Scientist: The target is the ester cyclase from Sinomonas mesophila.

Target sequence: MTVEDVRRLDEDGVAAWDSHDPDRFVGMFADGFEFRESSLPEPLTTTDQVREYMNSWFTAFPDLHVAATDRVISDDSVAGEIEFTGTHTGPLTAGGQQIPATGKSVRSTAAYLFHVKDGKISSFSARPDTMDLMMQLGIMGSPSAGQ

Starting minibinder: GEESERRRFFFRFVLREIMEYLKEAFEREDPGYTRFLYRFIDKYLEYFAENGSIEDFEELEEEVREKYGDEYDEALRDFRRALLELMRRYRRRR

This is the structural model for those sequences.
Amino acid sequence: MTVEDVRRLDEDGVAAWDSHDPDRFVGMFADGFEFRESSLPEPLTTTDQVREYMNSWFTAFPDLHVAATDRVISDDSVAGEIEFTGTHTGPLTAGGQQIPATGKSVRSTAAYLFHVKDGKISSFSARPDTMDLMMQLGIMGSPSAGQ
Amino acid sequence: GEESERRRFFFRFVLREIMEYLKEAFEREDPGYTRFLYRFIDKYLEYFAENGSIEDFEELEEEVREKYGDEYDEALRDFRRALLELMRRYRRRR
Repeated sequence: MTVEDVRRLDEDGVAAWDSHDPDRFVGMFADGFEFRESSLPEPLTTTDQVREYMNSWFTAFPDLHVAATDRVISDDSVAGEIEFTGTHTGPLTAGGQQIPATGKSVRSTAAYLFHVKDGKISSFSARPDTMDLMMQLGIMGSPSAGQ
Repeated sequence: GEESERRRFFFRFVLREIMEYLKEAFEREDPGYTRFLYRFIDKYLEYFAENGSIEDFEELEEEVREKYGDEYDEALRDFRRALLELMRRYRRRR
């Protein structure tokens, strides 16, 4: 694939998240893919698992918006950073804990890396800024911060 | 008291997250991804260097050794060195 083809794939993935469209996202994955996320004990390896993971975020933040803020793109990979916003009105799993709705609005970030093989995503890794998210939700207090 | 205990819990969690970011950066060995992970790491390392203590890190080291034995000793040593250098730089200038 060219760098431009890989950029287009990245843009499509971000758009799938921003439009709450799990089928669009999982359709980008190659057979035998691995999807790793920092809060998961094992990689996800089926499209149903990835769809469920995405839906858990949409349940936690029904108004979730996602945009890429920075990227490094090659002919077979993307490393990037996204910003996401939403209002926490459903249960969320973060930091190994299920967190009931807090009503808080967040603007936080995540880093990601994916590799491409034969026009499809063969591996995907995501790493949210979990500390920032938990602090914005009010469930992890900043010491002596005076907020 | 309760504030001191809450502070120590907070800084142990901060250090654990930084170690996970570093571990992932080393495992992936991708310069672009590493750059984005370091944005998170730098933010929390500076906060720790200004407000934390080496005792917070020593508690984490003990937990890792209890759970994994000596498997991560080299990584812990490297992280400790980097952390102490940042703490010296911040405290000498401030």

All structures and binding effects here are computed rather than measured.

The first round makes the binder replacements R7N, F13Y and Y44S. Is predicted binding tighter or looser?

Colleague: Far looser, so the start remains the parent sequence. In the binder's first helix, R7 rests against target P143, and F13 against target M131, M134 and M140. Y44, in the second helix, lies on target M131 and hydrogen-bonds to D129 and the D132 backbone. Serine probably cannot reach that far, but the variant has no reliable placement to confirm it.

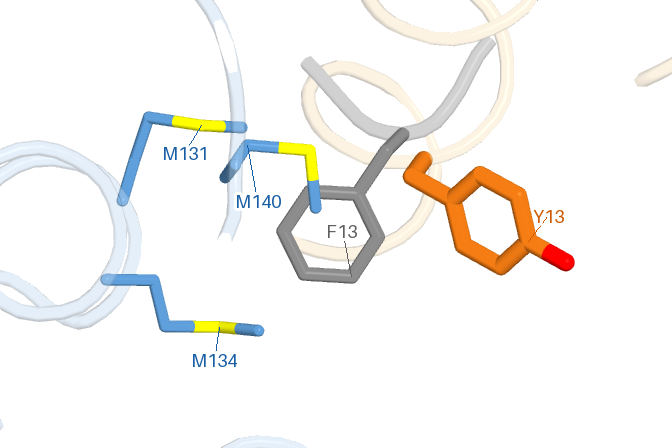
F13Y, overlaid on the parent's pose, with the old side chain gray, the new one orange, and target M131, M134 and M140 blue. Here and below, any dashes link polar atoms that lie close in one sampled model; some don't hold up in repeat predictions, and the text doesn't count them.

Scientist: Up, down or flat: modelled binding after E20L, G32W and F40Q?

Colleague: Sharply down. In the parent, E20 makes a backbone hydrogen bond with target R127, G32 grazes target V72 and A79, and F40 covers target A110, A111 and D129. The new arrangement is uncertain. Tryptophan may crowd the target's strands, while glutamine puts a polar group where a ring fits.

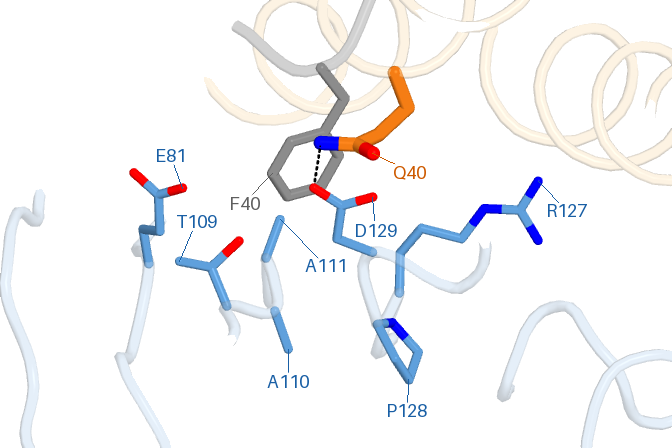
F40Q beside target A110, A111 and D129.

Scientist: Would you keep or drop a variant with E24Q, F40W and Y47W?

Colleague: Drop it; predicted binding suffers badly. Glutamine lacks the charge behind E24's salt bridge to target R127. The tryptophans enlarge the ring over target A110 and A111 and remove the tyrosine that hydrogen-bonds to target S142. No dependable complex emerges to show which matters.

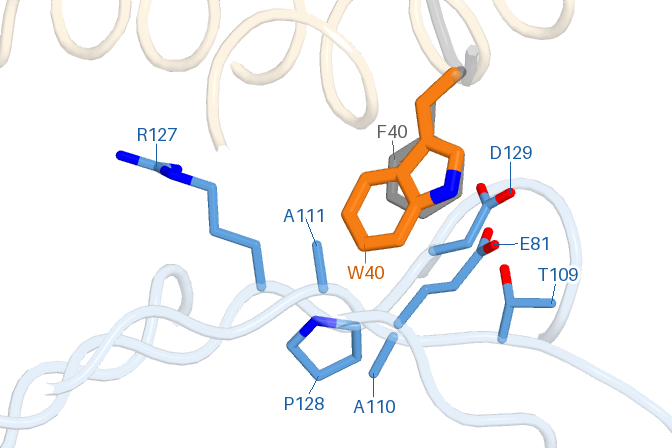
F40W near target T109, A110, A111 and D129.

Scientist: With F13Y, E24V and R39K, is the expected grip tighter or looser?

Colleague: Much looser. The parent's R39 pairs with target D70 and E81, and its E24 with target R127. Lysine retains a charge, valine does not, and tyrosine adds a hydroxyl beside the target's methionines. Where this variant sits is unclear, so blame cannot be assigned.

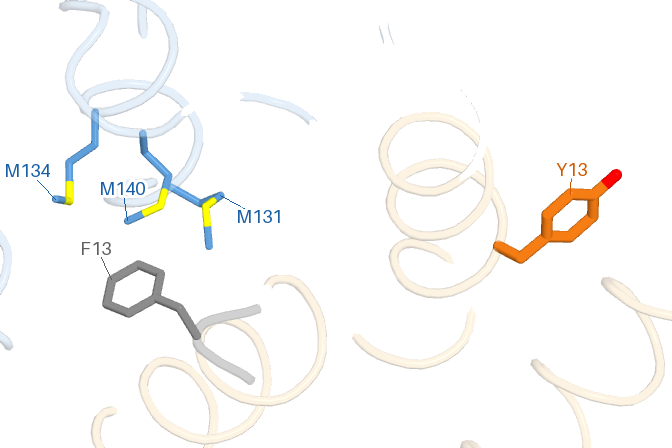
F13Y superimposed on the parent's pose, with target M131, M134 and M140.

Scientist: Which way does computed binding move with F13M, E24D and Y33V?

Colleague: Far down. Binder Y33 lies along the target strand at A111, Y112 and L113, a stretch valine may be too small to cover. Aspartate shortens the reach toward target R127, and methionine trades a rigid ring for a flexible chain. The new contacts cannot be predicted reliably.

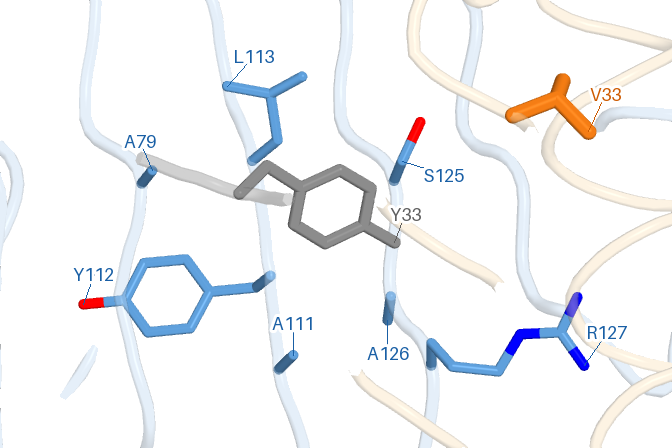
Y33V laid onto the parent's pose, near target A111, Y112 and L113.

Scientist: Keep or drop E20S, F26K and Y47F?

Colleague: Keep them; predicted binding improves greatly, and this becomes the parent sequence. Binder S20 hydrogen-bonds to target R127, where E20 has a backbone bond. F47 gives up the tyrosine's hydrogen bond to target S142 and nestles against target M135 and S142, plausibly because a nonpolar ring suits methionine. Position 26 has no lasting contact either way, and binder F13 loses target M134. The gain belongs to the replacements as a set.

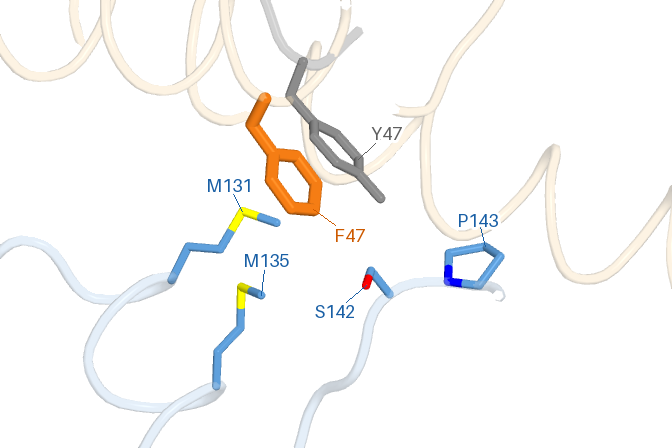
Y47F among target M131, M135, S142 and P143.

Scientist: Against that parent, should L37F, R39Y and K43G bind tighter or looser?

Colleague: Far looser, by prediction. On the parent's second helix, L37 touches target R127, R39 pairs with target D70 and E81, and K43 with target D129 and D132. The variant finds no convincing position. Removing positive charges opposite those acids probably hurts, and glycine tends to destabilize helices.

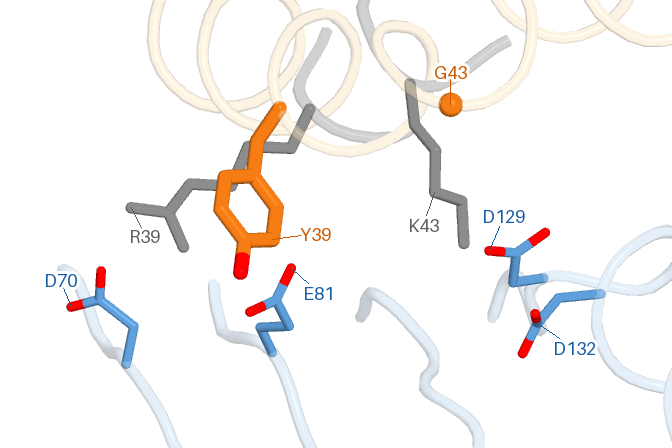
R39Y and K43G on the parent's pose, with target D70, E81, D129 and D132.

Scientist: Is modelled binding up, down or flat after F13R, Y21L and L37K?

Colleague: Steeply down. Arginine brings charge to where F13 meets target M131 and M140, and lysine puts a positive group where L37 meets the positive target R127. Leucine cannot make Y21's hydrogen bond to target D129. These are only possible causes, since the variant's placement is unresolved.

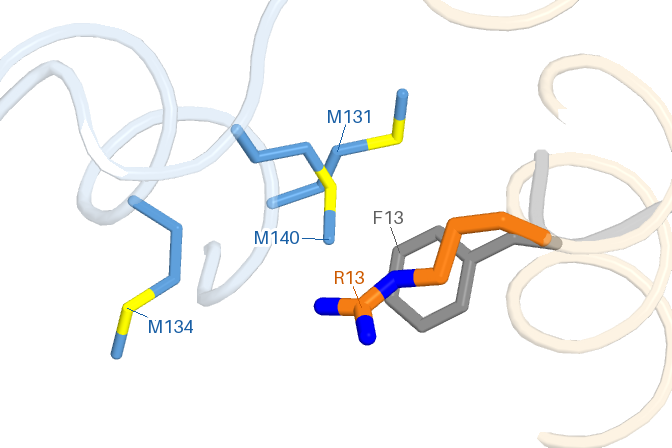
F13R overlaid on the parent's pose, beside target M131, M134 and M140.

Scientist: Would you hold on to Y33Q, F36V and K43N?

Colleague: No; expected binding is much weaker. Binder F36 spreads across target D70, R71, V72, A79, G80 and E81, while Y33 covers the strand around target Y112. Valine and glutamine likely cover less, and asparagine cannot replace K43's salt bridges. No trustworthy structure is available to check that.

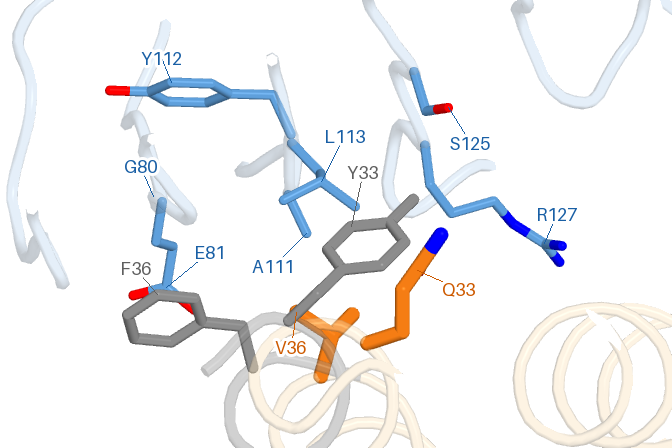
F36V and Y33Q on the parent's pose, with target G80, E81, A111, Y112 and L113.

Scientist: Tighter or looser in the prediction: E17N, F40T and Y44W?

Colleague: Looser by a wide margin. These remove the charge E17 offers target R127, the F40 ring lying across target T109 to A111, and the tyrosine that hydrogen-bonds to target D129 and D132. Any could contribute, and the resulting binding mode is uncertain.

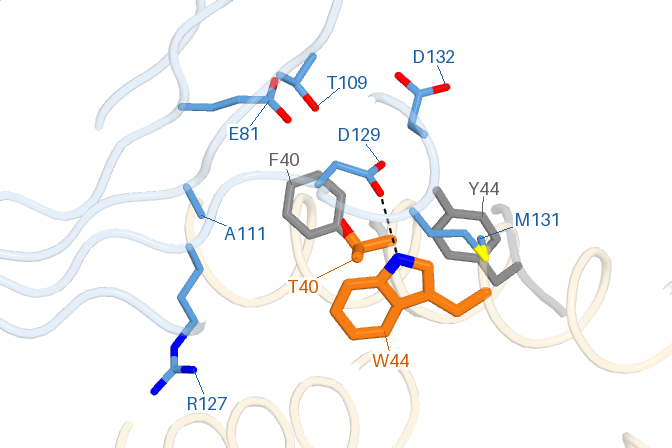
F40T and Y44W near target T109, A111, D129, M131 and D132.

Scientist: Does computed binding rise, fall or hold with R6M, Y21D and F40M?

Colleague: It falls a long way. Binder D21 gains a salt bridge to target R127 but loses the tyrosine's packing there and its hydrogen bond to target D129. M40 keeps target A111 and D129 and adds R127, leaving T109 and A110. M6 loses a faint touch on target P143. Binder F13 reaches target G95, while F10 leaves target M131, S142 and P143. Apparently a new salt bridge does not offset the losses.

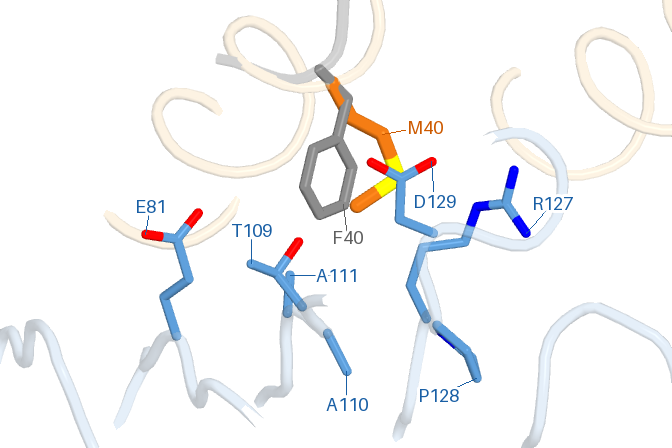
F40M with target T109, A110, A111, R127 and D129.

Scientist: Is the E17S, F40A and K43R variant one to keep?

Colleague: Drop it; predicted affinity is far lower. Binder A40 has no steady contact, presumably leaving a gap in place of the ring. S17 loses the salt bridge to target R127, and R43 pairs with target D129 but no longer D132. Packing also thins elsewhere, although binder F10 gains target M135 and binder R35 pairs with target D70.

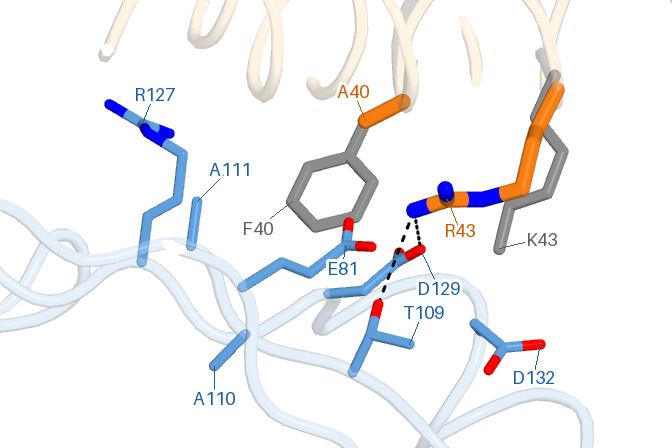
F40A and K43R beside target A110, A111, D129 and D132.

Scientist: Do E24W, F36S and F40Y give a tighter or looser modelled complex?

Colleague: Much looser. Tryptophan cannot form E24's salt bridge to target R127, serine offers little of F36's broad surface, and tyrosine adds a hydroxyl near target A110 and A111, where room may be short. The variant cannot be placed with any assurance.

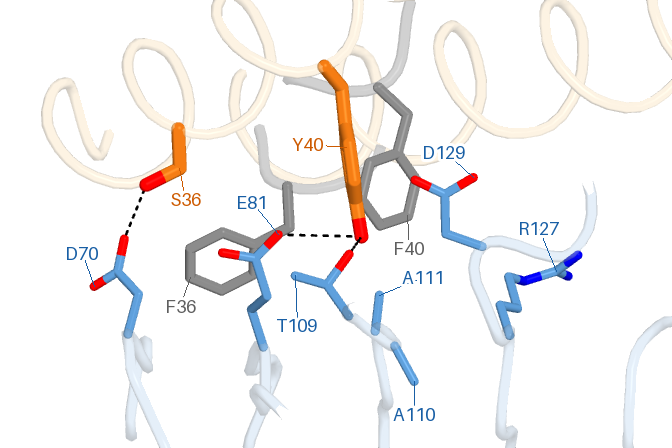
F40Y and F36S near target D70, E81, A110, A111 and D129.

Scientist: Up, down or flat for D30S, F36L and F40M?

Colleague: Predicted binding goes far down. In the binder's loop, S30 still touches target L113. L36 holds target G80 and E81 and adds A111, but leaves D70, R71, V72 and A79, while M40 loses target T109. Despite some gains elsewhere, binder R7 and F10 both let go of target P143. Poorer coverage at position 36 is a plausible cause, though it is not isolated.

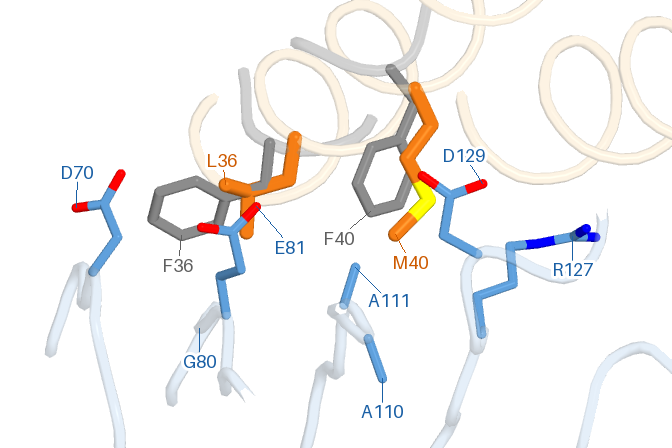
F36L and F40M with target D70, G80, E81, A111 and D129.

Scientist: Keep or drop R6L, Y33R and F36L?

Colleague: Drop them; computed binding suffers heavily. Binder R6 only brushes target P143, whereas Y33 and F36 lie broadly on the target's strands. Losing those rings seems the likelier problem, though the variant's own contacts remain undetermined.

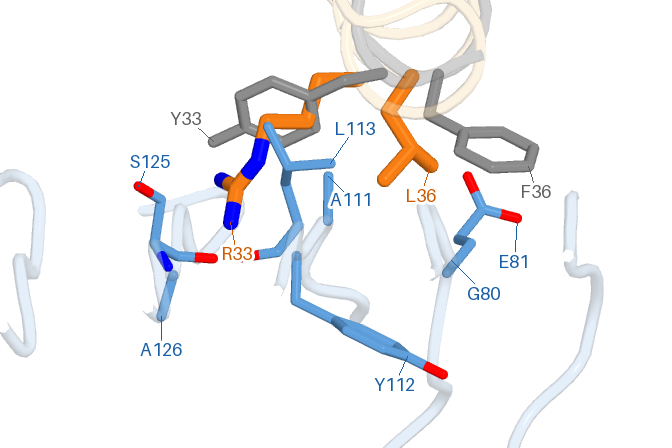
F36L and Y33R overlaid on the parent's pose, near target G80, E81, Y112 and L113.

Scientist: Is the E3Q, E24Q and K43R variant predicted to be tighter or looser?

Colleague: Far looser. Binder position 3 stays off the target. Q24 merely skims target S38, S125 and R127, losing the salt bridge, and R43 keeps target D129 but not D132. Binder Y44 also loses its bond to the target D132 backbone, and F10 leaves target M131, though F47 gains target P143. Even conservative replacements seem able to unsettle this polar network.

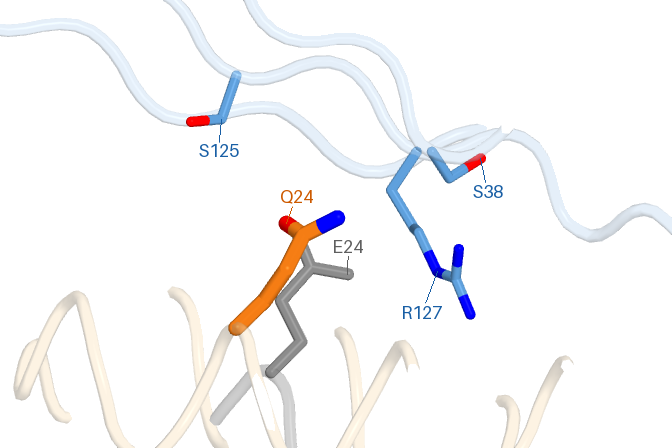
E24Q beside target S38, S125 and R127.

Scientist: Where does modelled binding go after R7M, F9R and Y21I?

Colleague: Up, so this becomes the parent sequence. Binder M7 moves from target P143 to M140, while R9 picks up target P143 from a previously idle position. I21 still leans on target R127, without the hydrogen bond to D129. Binder F10 trades target S142 and P143 for M135, and F13 trades target M131 for T130 and M134. The first helix may fit the methionine patch better, but no single replacement can take the credit.

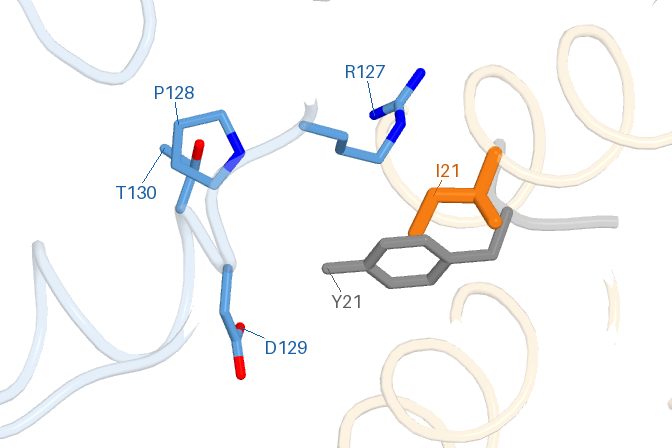
Y21I near target R127, P128, D129 and T130.

Scientist: Would you keep or drop D30S, R39K and F40M?

Colleague: Either way; predicted binding hardly shifts, and the parent stays. Binder S30 retains target L113, K39 pairs with target E81 but not D70, and M40 keeps the ring's partners except target T109. Binder F36 loses only target R71. D30S and F40M fare much worse alongside F36L, which casts suspicion on that leucine, although the parents differ.

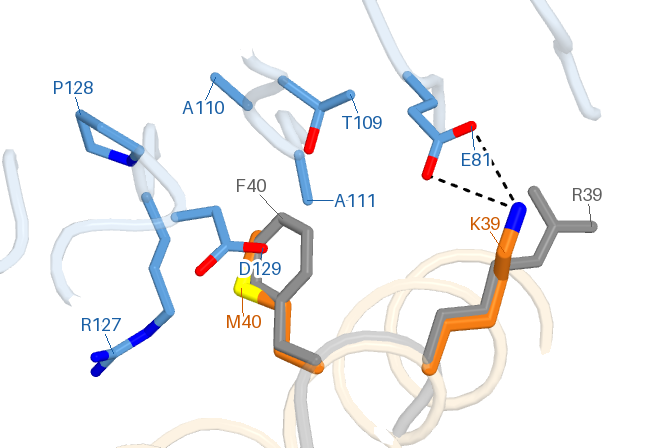
F40M and R39K with target E81, A110, A111, R127 and D129.

Scientist: Which design comes out best overall?

Colleague: The one carrying R7M, F9R, E20S, Y21I, F26K and Y47F. It is predicted to bind far better than the start, with a confidently modelled interface.

Its sequence: GEESERMRRFFRFVLREIMSILKEAKEREDPGYTRFLYRFIDKYLEFFAENGSIEDFEELEEEVREKYGDEYDEALRDFRRALLELMRRYRRRR

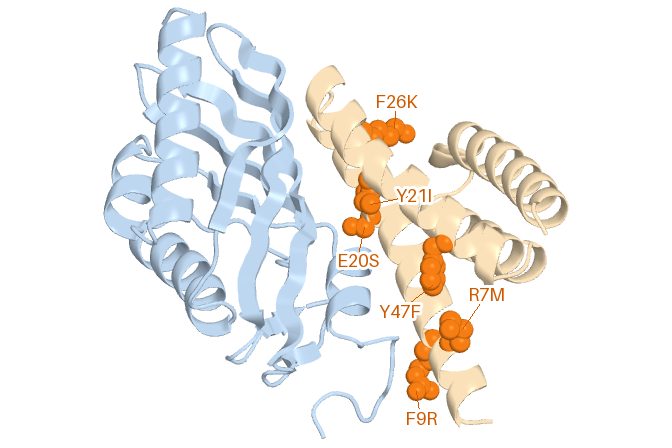
The whole final complex, with the target pale blue, the binder pale orange and side chains that differ from the start as orange spheres.

Scientist: What does this target want from a binder?

Colleague: The predictions favor nonpolar side chains at binder M7, F10, F13, V14 and F47, against the patch formed by target M131, M134, M135 and M140. Over the target's strands they favor the broad rings of binder Y33, F36 and F40, with methionine tolerated at position 40 in one setting.

They also favor matched charges. Binder E17 and E24 pair with target R127, supported by a hydrogen bond from binder S20 and packing from I21. Binder R39 meets target D70 and E81, while binder K43 and Y44 hold target D129.

They argue against shrinking the second helix's rings, stripping those charges, or adding polarity at position 13. Because every round combines replacements, these are inferences from recurring patterns rather than effects of individual residues.